The starting design was a 72-residue, three-helix minibinder against Protein PHLOEM PROTEIN 2-LIKE A9-like from Cucurbitaceae. All structures and binding outcomes described here were computed, not measured.

Target sequence: MPFLGRRLIRPPSDPHFRAVTSVNTIGEDTFKIYPRALNITWGSDRRYWTIPRRDRTTDDEDEDYFAELKQVCWLEVTGSTNRDLVPEKTYKVSFGVSLGPDAFGWDDCSVYIMAKIGKKGNFRFQKVNLGIITTTTDPEISLIPFTELTVTVPTPRTNNNNDDLKLYFGLYDVWTNRWKGGLRIHYALVEMVIGSNNDTQTN

Starting design: SRAEDLEVRFLRLNNIASGLSSEVHDRIAKLVVDIIFIFQDLDEDPYDEDDLDELEEKIDELERIIEAALAQ

Predicted complex (target, then binder):
């Protein structure tokens, strides 16, 4: 039985959308995570979210493929890489988002984007005010946060390497208790920063 | 169960925090997400004493921060 206030009513089944497809990996350095590879609190309840019913195809434009938030108070979208990341490298974490024409509740709402290496690791985070993203009839994807969120993969502690080096990330507003909607999540993106061994001249 | 009691306690504290300032939200944001992750681990093993001890410690810290904010 899932813990925490993920219920709006007493459901007979799990109202959350759980990832049903694989992370799209581009080379060894980039993970593009489309909505059906994310965990979306309330995502299986069509009152709160509309989730694509099929996986994205190569013919789809990124701007046309998204999960859309109708409305929630508890905003929680999470995911992970499908494999361990490279020790000592730095990765940037972002979400590709847009606001639909009926978007609301974002003007005074800061959303947190958080990331860590390993389930027991420490989160790093950045805030973003989605109210500065322009609503449009012709959606343009914004990469958030605008101030980059990066995490550096630690060196494994042991020779049998039981450490979890996957990247776990999330997009959160779980404390304002305010209704918001019209957010479109096109993908999450995890990408190695060029020159991640602290050599900024090679970027 | 101990996990269920801690869940009730956390949800009440988080609801109180929702009426507090954005500066308080900044101070607790990482802590609240850490707590959410421990609850996810407890979904799979709700009697893990190490997880329950860590959860209680973090909820105690959350309570201290919220109580200090309410006193101001």
């Amino acid at each position: 039985m899932p813990f925490l206030g993920r219920r709006l009513i007493r459901p007979p089944s799990d109202p959350h959308f759980r990832a049903v497809t694989s992370v799209n990996t581009i080379g060894e350095d980039t993970f593009k995570i489309y909505p059906r590879a994310l965990n979306i609190t309330w995502g299986s309840d069509r009152r709160y979210w509309t989730i694509p019913r099929r996986d994205r195809t190569t013919d789809d434009e990124d701007e046309d493929y998204f999960a859309e938030l109708k409305q929630v108070c508890w905003l929680e979208v999470t995911g992970s890489t499908n494999r361990d990341l490279v020790p000592e490298k730095t990765y940037k974490v972002s979400f590709g988002v847009s606001l639909g024409p009926d978007a609301f509740g974002w003007d005074d709402c800061s959303v947190y984007i958080m990331a860590k290496i390993g389930k027991k690791g420490n989160f790093r985070f950045q805030k973003v005010n989605l109210g500065i993203i322009t609503t449009t009839t012709d959606p343009e994807i914004s990469l958030i946060p605008f101030t980059e969120l990066t995490v550096t993969v630690p060196t494994p502690r042991t020779n049998n390497n039981n450490d979890d080096l996957k990247l776990y990330f999330g997009l959160y507003d779980v404390w304002t208790n305010r209704w918001k909607g019209g957010l479109r999540i096109h993908y999450a993106l995890v990408e190695m920063v060029i020159g991640s061994n602290n050599d900024t001249q090679t970027n | 169960s101990r996990a269920e009691d801690l869940e009730v306690r956390f949800l009440r504290l988080n609801n109180i925090a929702s009426g507090l300032s954005s500066e308080v939200h900044d101070r607790i944001a990482k802590l609240v997400v850490d707590i959410i992750f421990i609850f996810q681990d407890l979904d799979e093993d709700p009697y893990d004493e190490d997880d329950l001890d860590e959860l209680e410690e973090k909820i105690d810290e959350l309570e201290r921060i919220i109580e200090a904010a309410l006193a101001q």

Helix 2 of the binder lay across a largely aromatic target surface. Its A29 packed against target Y112 and W175, V33 against M114, F123, Y172 and W175, and I36 against W74. Binder D26 formed a hydrogen bond with target Y112 and a salt bridge with K127. On helix 1, E7, F10 and L11 gathered around target loop residue L4, while N14 hydrogen-bonded to the backbone of target V174. Each variant was compared with the reference, the best design up to that point.

## Step 1: D26L and I36W

With D26L and I36W, predicted affinity fell sharply, and the start remained the reference. The variant could not be placed reliably on the target. Leucine cannot make aspartate's polar links to target Y112 and K127, and tryptophan may have crowded target W74, but the two effects were not separated.

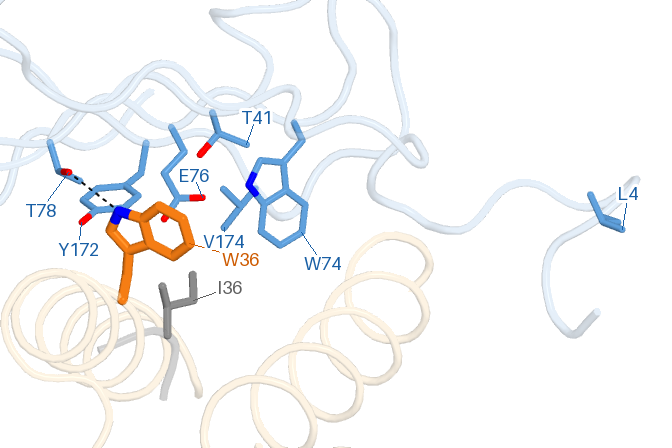
I36W near target W74, E76 and Y172, with the old side chain gray, the new one orange and target residues blue. The close-ups each come from a single predicted structure, whose polar contacts are dashed; a bond that most other predictions lack is treated as absent in the text.

## Step 2: F39L

F39L left predicted binding about the same and was not kept. This helix 2 position gave up its packing against target L4 and formed a hydrogen bond from its backbone to target R7. The aromatic ring appeared dispensable.

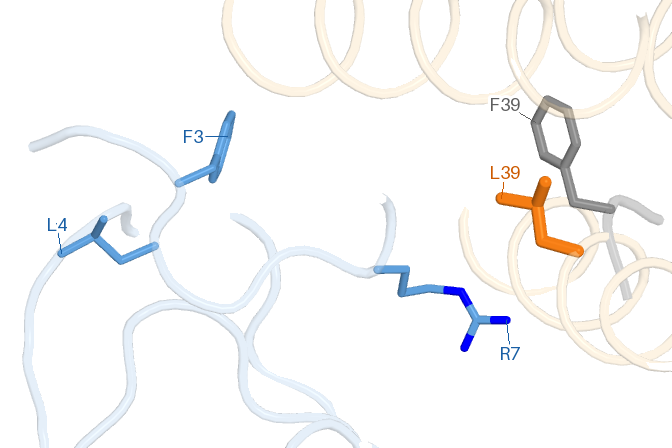
F39L beside target F3, L4 and R7.

## Step 3: V32I and V33D

The calculation strongly disfavored V32I with V33D, and the pair was dropped. No dependable bound arrangement emerged. Burying a charge among target M114, F123 and Y172 was a plausible cause, although the larger isoleucine beside target W175 could also have contributed.

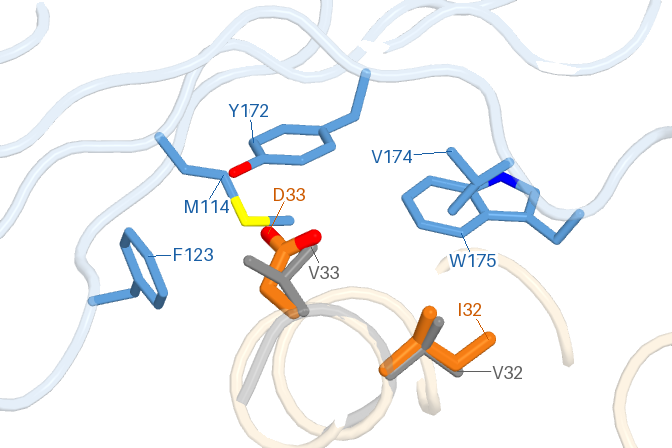
V33D and V32I laid onto the earlier design's pose, near target M114, F123, Y172 and W175.

## Step 4: L11M and F39M

L11M and F39M made no appreciable difference to predicted affinity, so the reference stood. Both original side chains had touched target L4. Binder M11 now lay against target G5 and W74, and M39 against R6, apparently an even exchange of packing.

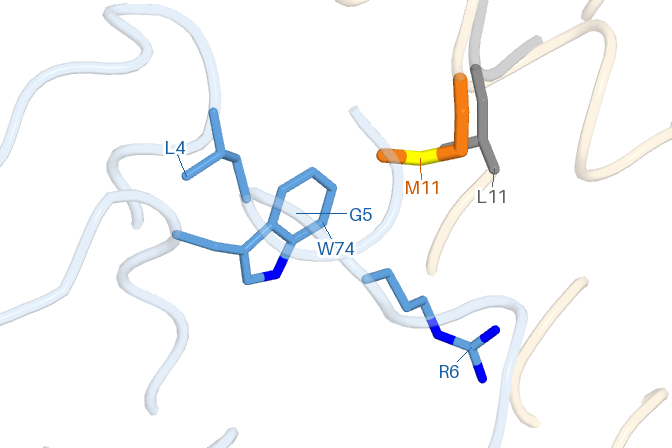
L11M among target L4, G5, R6 and W74.

## Step 5: D26M

D26M gave a poorer predicted binder and was discarded. Methionine rested against target K127 without a salt bridge, and the hydrogen bond to target Y112 now came from the binder's backbone. In this background, nonpolar contact seemed an inadequate replacement for the carboxylate's interactions.

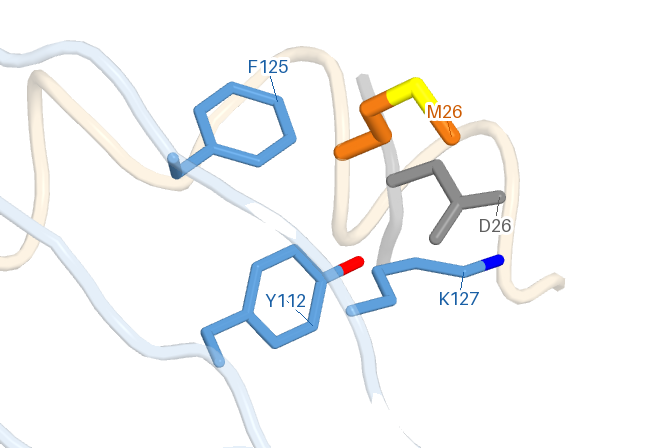
D26M next to target Y112, F125 and K127.

## Step 6: A29I and D43E

Predicted affinity rose with A29I and D43E, and this variant became the reference. Where alanine had touched target Y112 and W175, the larger I29 reached Y112, M114 and F125 on the target's strands. Farther along helix 2, D43 had lacked a consistent partner, whereas E43, one methylene longer, formed a salt bridge with target R18. Fuller hydrophobic packing and the new charge pair were both plausible contributors, but neither was tested alone.

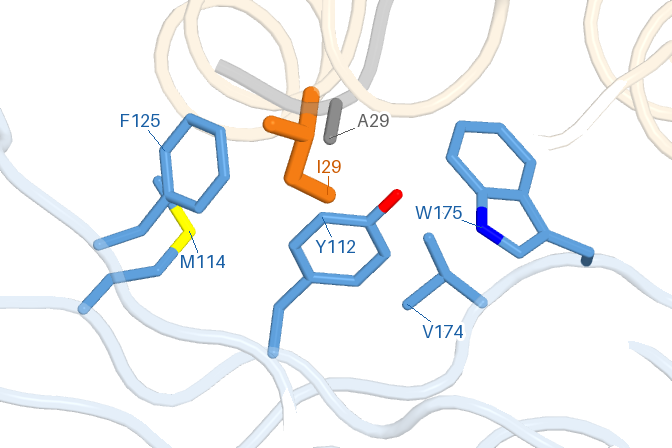
A29I with target Y112, M114, F125 and W175.

## Step 7: D26N and I28K

The variant carrying D26N and I28K was expected to be a much weaker binder and was set aside. Binder N26 still touched target F125 but lost the links to Y112 and K127. K28 only grazed target W175, against which isoleucine had packed. The binder also shifted, and its S18 and H25 lost their packing on W175, suggesting disruption well beyond the substituted sites.

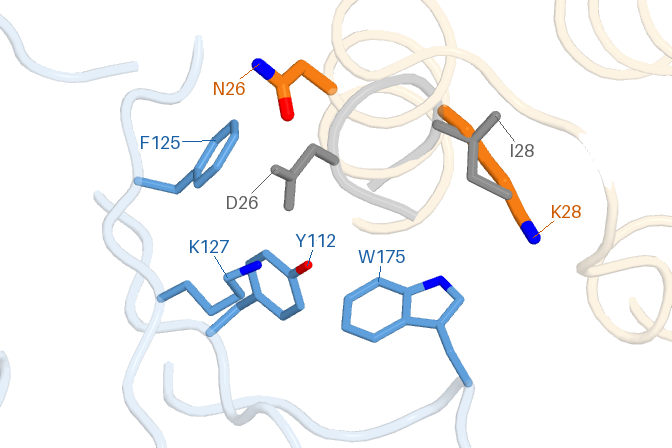
D26N and I28K near target Y112, F125, K127 and W175.

## Step 8: S1L and E4I

S1L with E4I had little effect on predicted binding, and neither was retained. Binder position 1 had no lasting target contact in either form. On helix 1, I4 gained packing against target I9, but this peripheral contact brought no evident benefit.

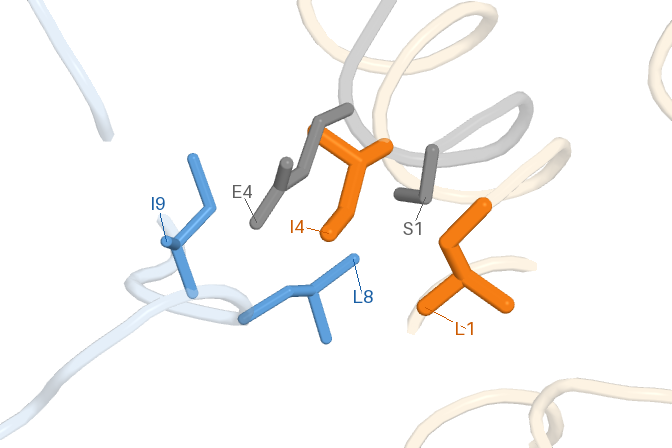
E4I and S1L, shown with target L8 and I9.

## Step 9: L11V

After L11V, predicted affinity held level and the reference was unchanged. Leucine had only brushed target M1, while valine packed against target L4. The position seemed to accept nonpolar side chains of different sizes.

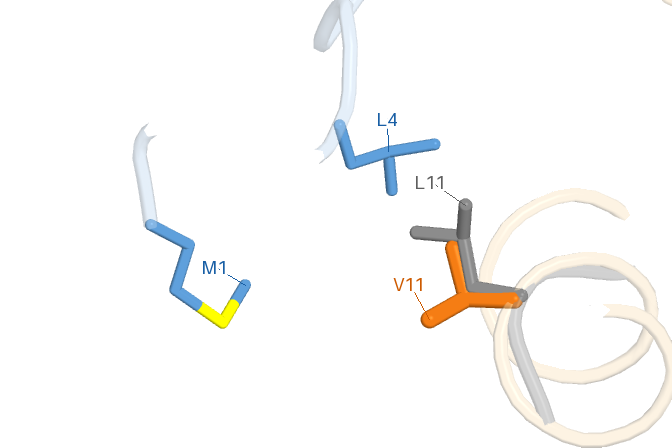
L11V beside target M1 and L4.

## Step 10: V33S

V33S produced a better predicted binder, which became the reference. Valine had packed against target M114, F123 and Y172. Serine kept contact with both rings and added a hydrogen bond to Y172. A small, neutral hydroxyl group probably suited the tyrosine's polar tip within this otherwise hydrophobic patch. Adjustments elsewhere may also have mattered: binder L11 met target W74, H25 met Y112, and I29 exchanged M114 for F123.

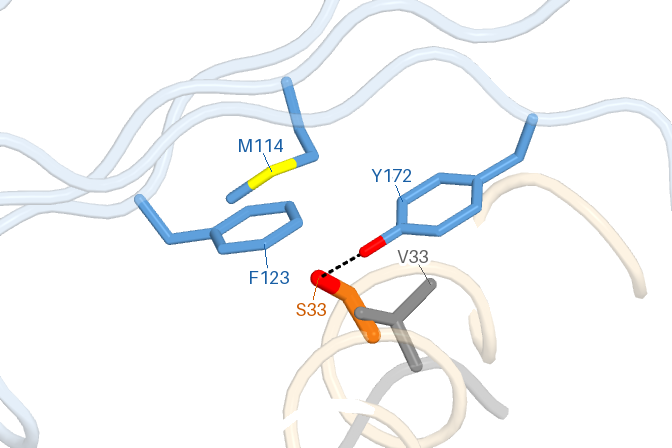
V33S among target M114, F123 and Y172.

## Step 11: F39Y

The calculation was indifferent to F39Y, which was not adopted. Either ring packed against target L8, and the added hydroxyl found no hydrogen-bonding partner on the target.

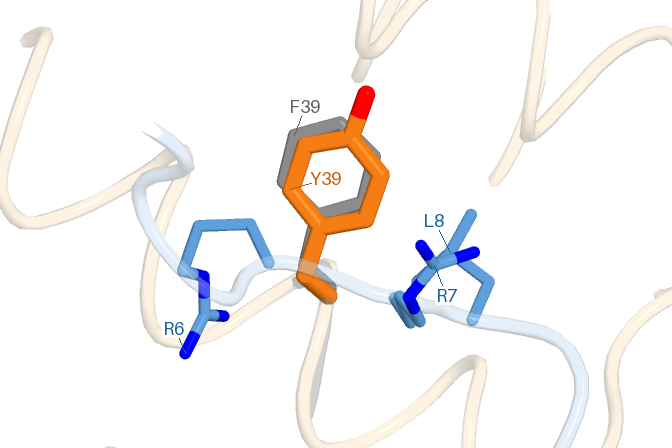
F39Y alongside target R6, R7 and L8.

## Step 12: S33V and E44F

Predicted binding was weaker with S33V and E44F, so the reference kept its serine. Valine regained target M114 but lost the hydrogen bond to Y172, and binder L11 left target W74. Position 44 engaged the target in neither form. Read with step 10, this pointed to position 33, although an indirect cost from F44 remained possible.

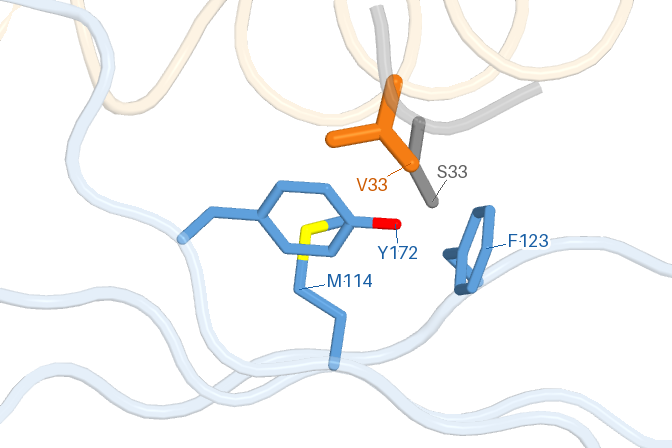
S33V with target M114, F123 and Y172.

## Step 13: I66V

I66V left predicted affinity essentially unchanged and was not carried forward. This helix 3 position lay outside the interface before and after. A salt bridge appeared between binder E43 and target R6, without apparent advantage.

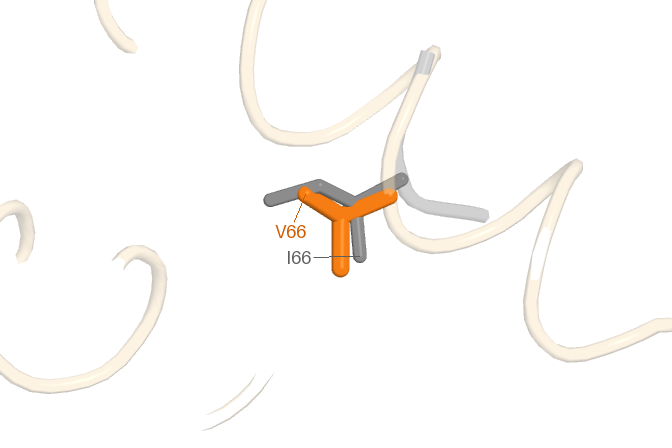
I66V, with no target residue close enough to be drawn.

## Step 14: S18L and D41E

Together, S18L and D41E gave a comparable predicted binder, and the reference stood. Binder L18 kept the contact with target W175 and replaced serine's hydrogen bond to N177 with packing. Either acid at position 41 paired with target K119, suggesting that side-chain length mattered little there.

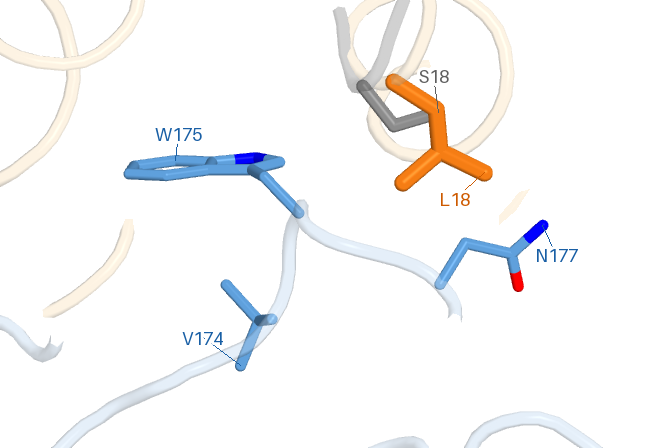
S18L near target V174, W175 and N177.

## Step 15: L11M and D26I

L11M with D26I was neither favored nor disfavored by the calculation, and was not kept. Binder M11 added target G5 and R6 to the existing W74 contact. I26 retained target F125 but lost the bonds to Y112 and K127. Those bonds were therefore not indispensable here. Extra packing from M11 may have compensated, or this reference may have depended less on D26; the contacts did not settle which.

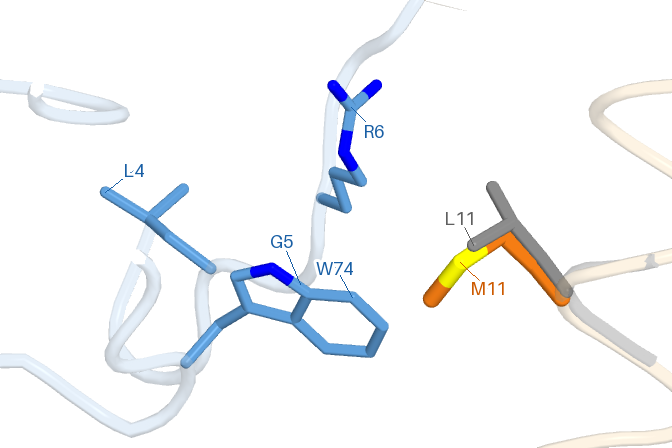
L11M next to target L4, G5, R6 and W74.

## Step 16: E7A

Predicted binding stayed much the same with E7A, leaving the reference in place. Glutamate had packed against target R6 and hydrogen-bonded to the backbone of R7. Alanine did neither, so these loop contacts probably contributed little.

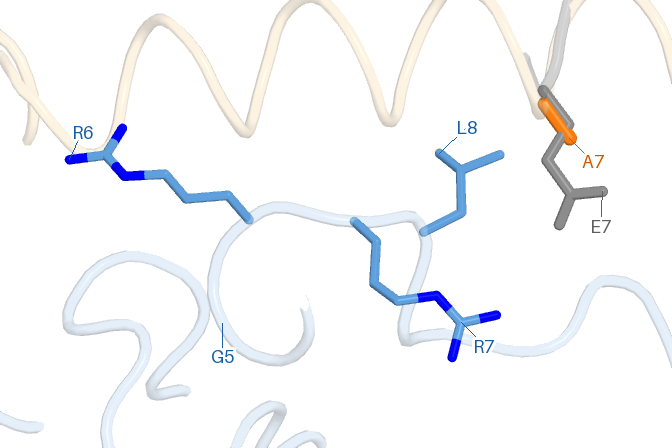
E7A beside target G5, R6, R7 and L8.

## Step 17: H25R and D26S

H25R and D26S lowered predicted affinity and were dropped. Binder R25 kept histidine's contact with target W175 but not with Y112. S26 preserved the hydrogen bond to Y112 and the packing on F125, but could not form the salt bridge to K127. Either loss could have accounted for the decline.

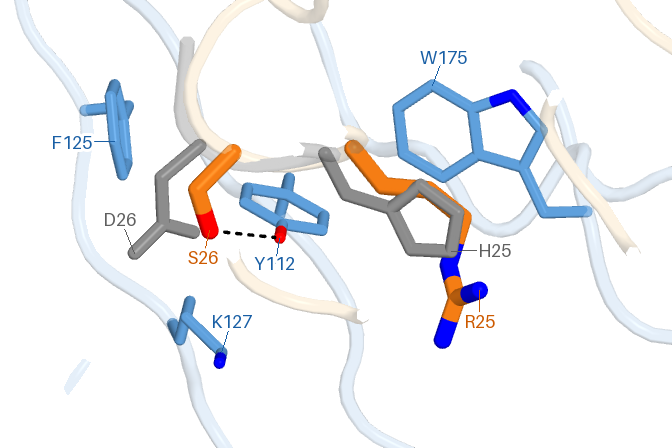
D26S and H25R with target Y112, F125, K127 and W175.

## Step 18: I28A

I28A was expected to bind about as well as the reference and did not replace it. Alanine still touched target W175, suggesting that isoleucine's bulk was unnecessary at this position.

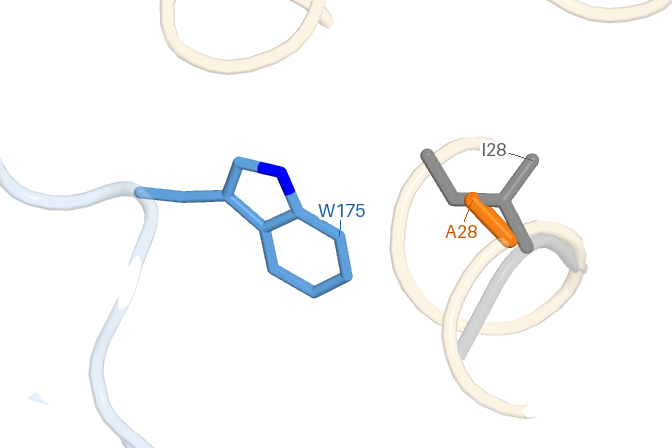
I28A against target W175.

## The resulting design

The best design overall came from step 10 and carried A29I, V33S and D43E. It was a far better predicted binder than the start, with a confidently modelled interface.

Final sequence: SRAEDLEVRFLRLNNIASGLSSEVHDRIIKLVSDIIFIFQDLEEDPYDEDDLDELEEKIDELERIIEAALAQ

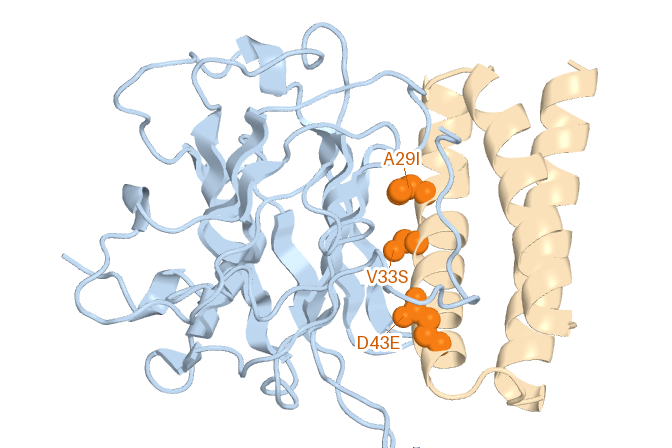
The whole final complex, with the target pale blue, the binder pale orange and side chains that differ from the start as orange spheres.

The predictions favored a binder whose helix 2 covered target Y112, F123, F125, Y172 and W175, with a substantial hydrophobic side chain at position 29 and a small, neutral hydrogen-bonding one at 33. Serine at 33 was the only gain isolated by a single substitution, since I29 arrived together with E43. Binder H25, V32, I36 and F37 extended the packing, while F10, L11 and N14 on helix 1 met target W74.

Around this center, the favored design set acids against the target's basic residues: D26 with K127, D34 with K116, D41 with K119 and E43 with R18. Aspartate was the safest choice at 26, where every replacement accompanied weaker predicted binding except isoleucine paired with L11M.

The combinations to avoid, by the calculation, introduced charge at 33 or 28, or tryptophan at 36, although each came with a second substitution that may have shared the blame. The substitutions tried at binder positions 1, 4, 7, 11, 18, 39, 41 and 66 were tolerated but offered no predicted gain.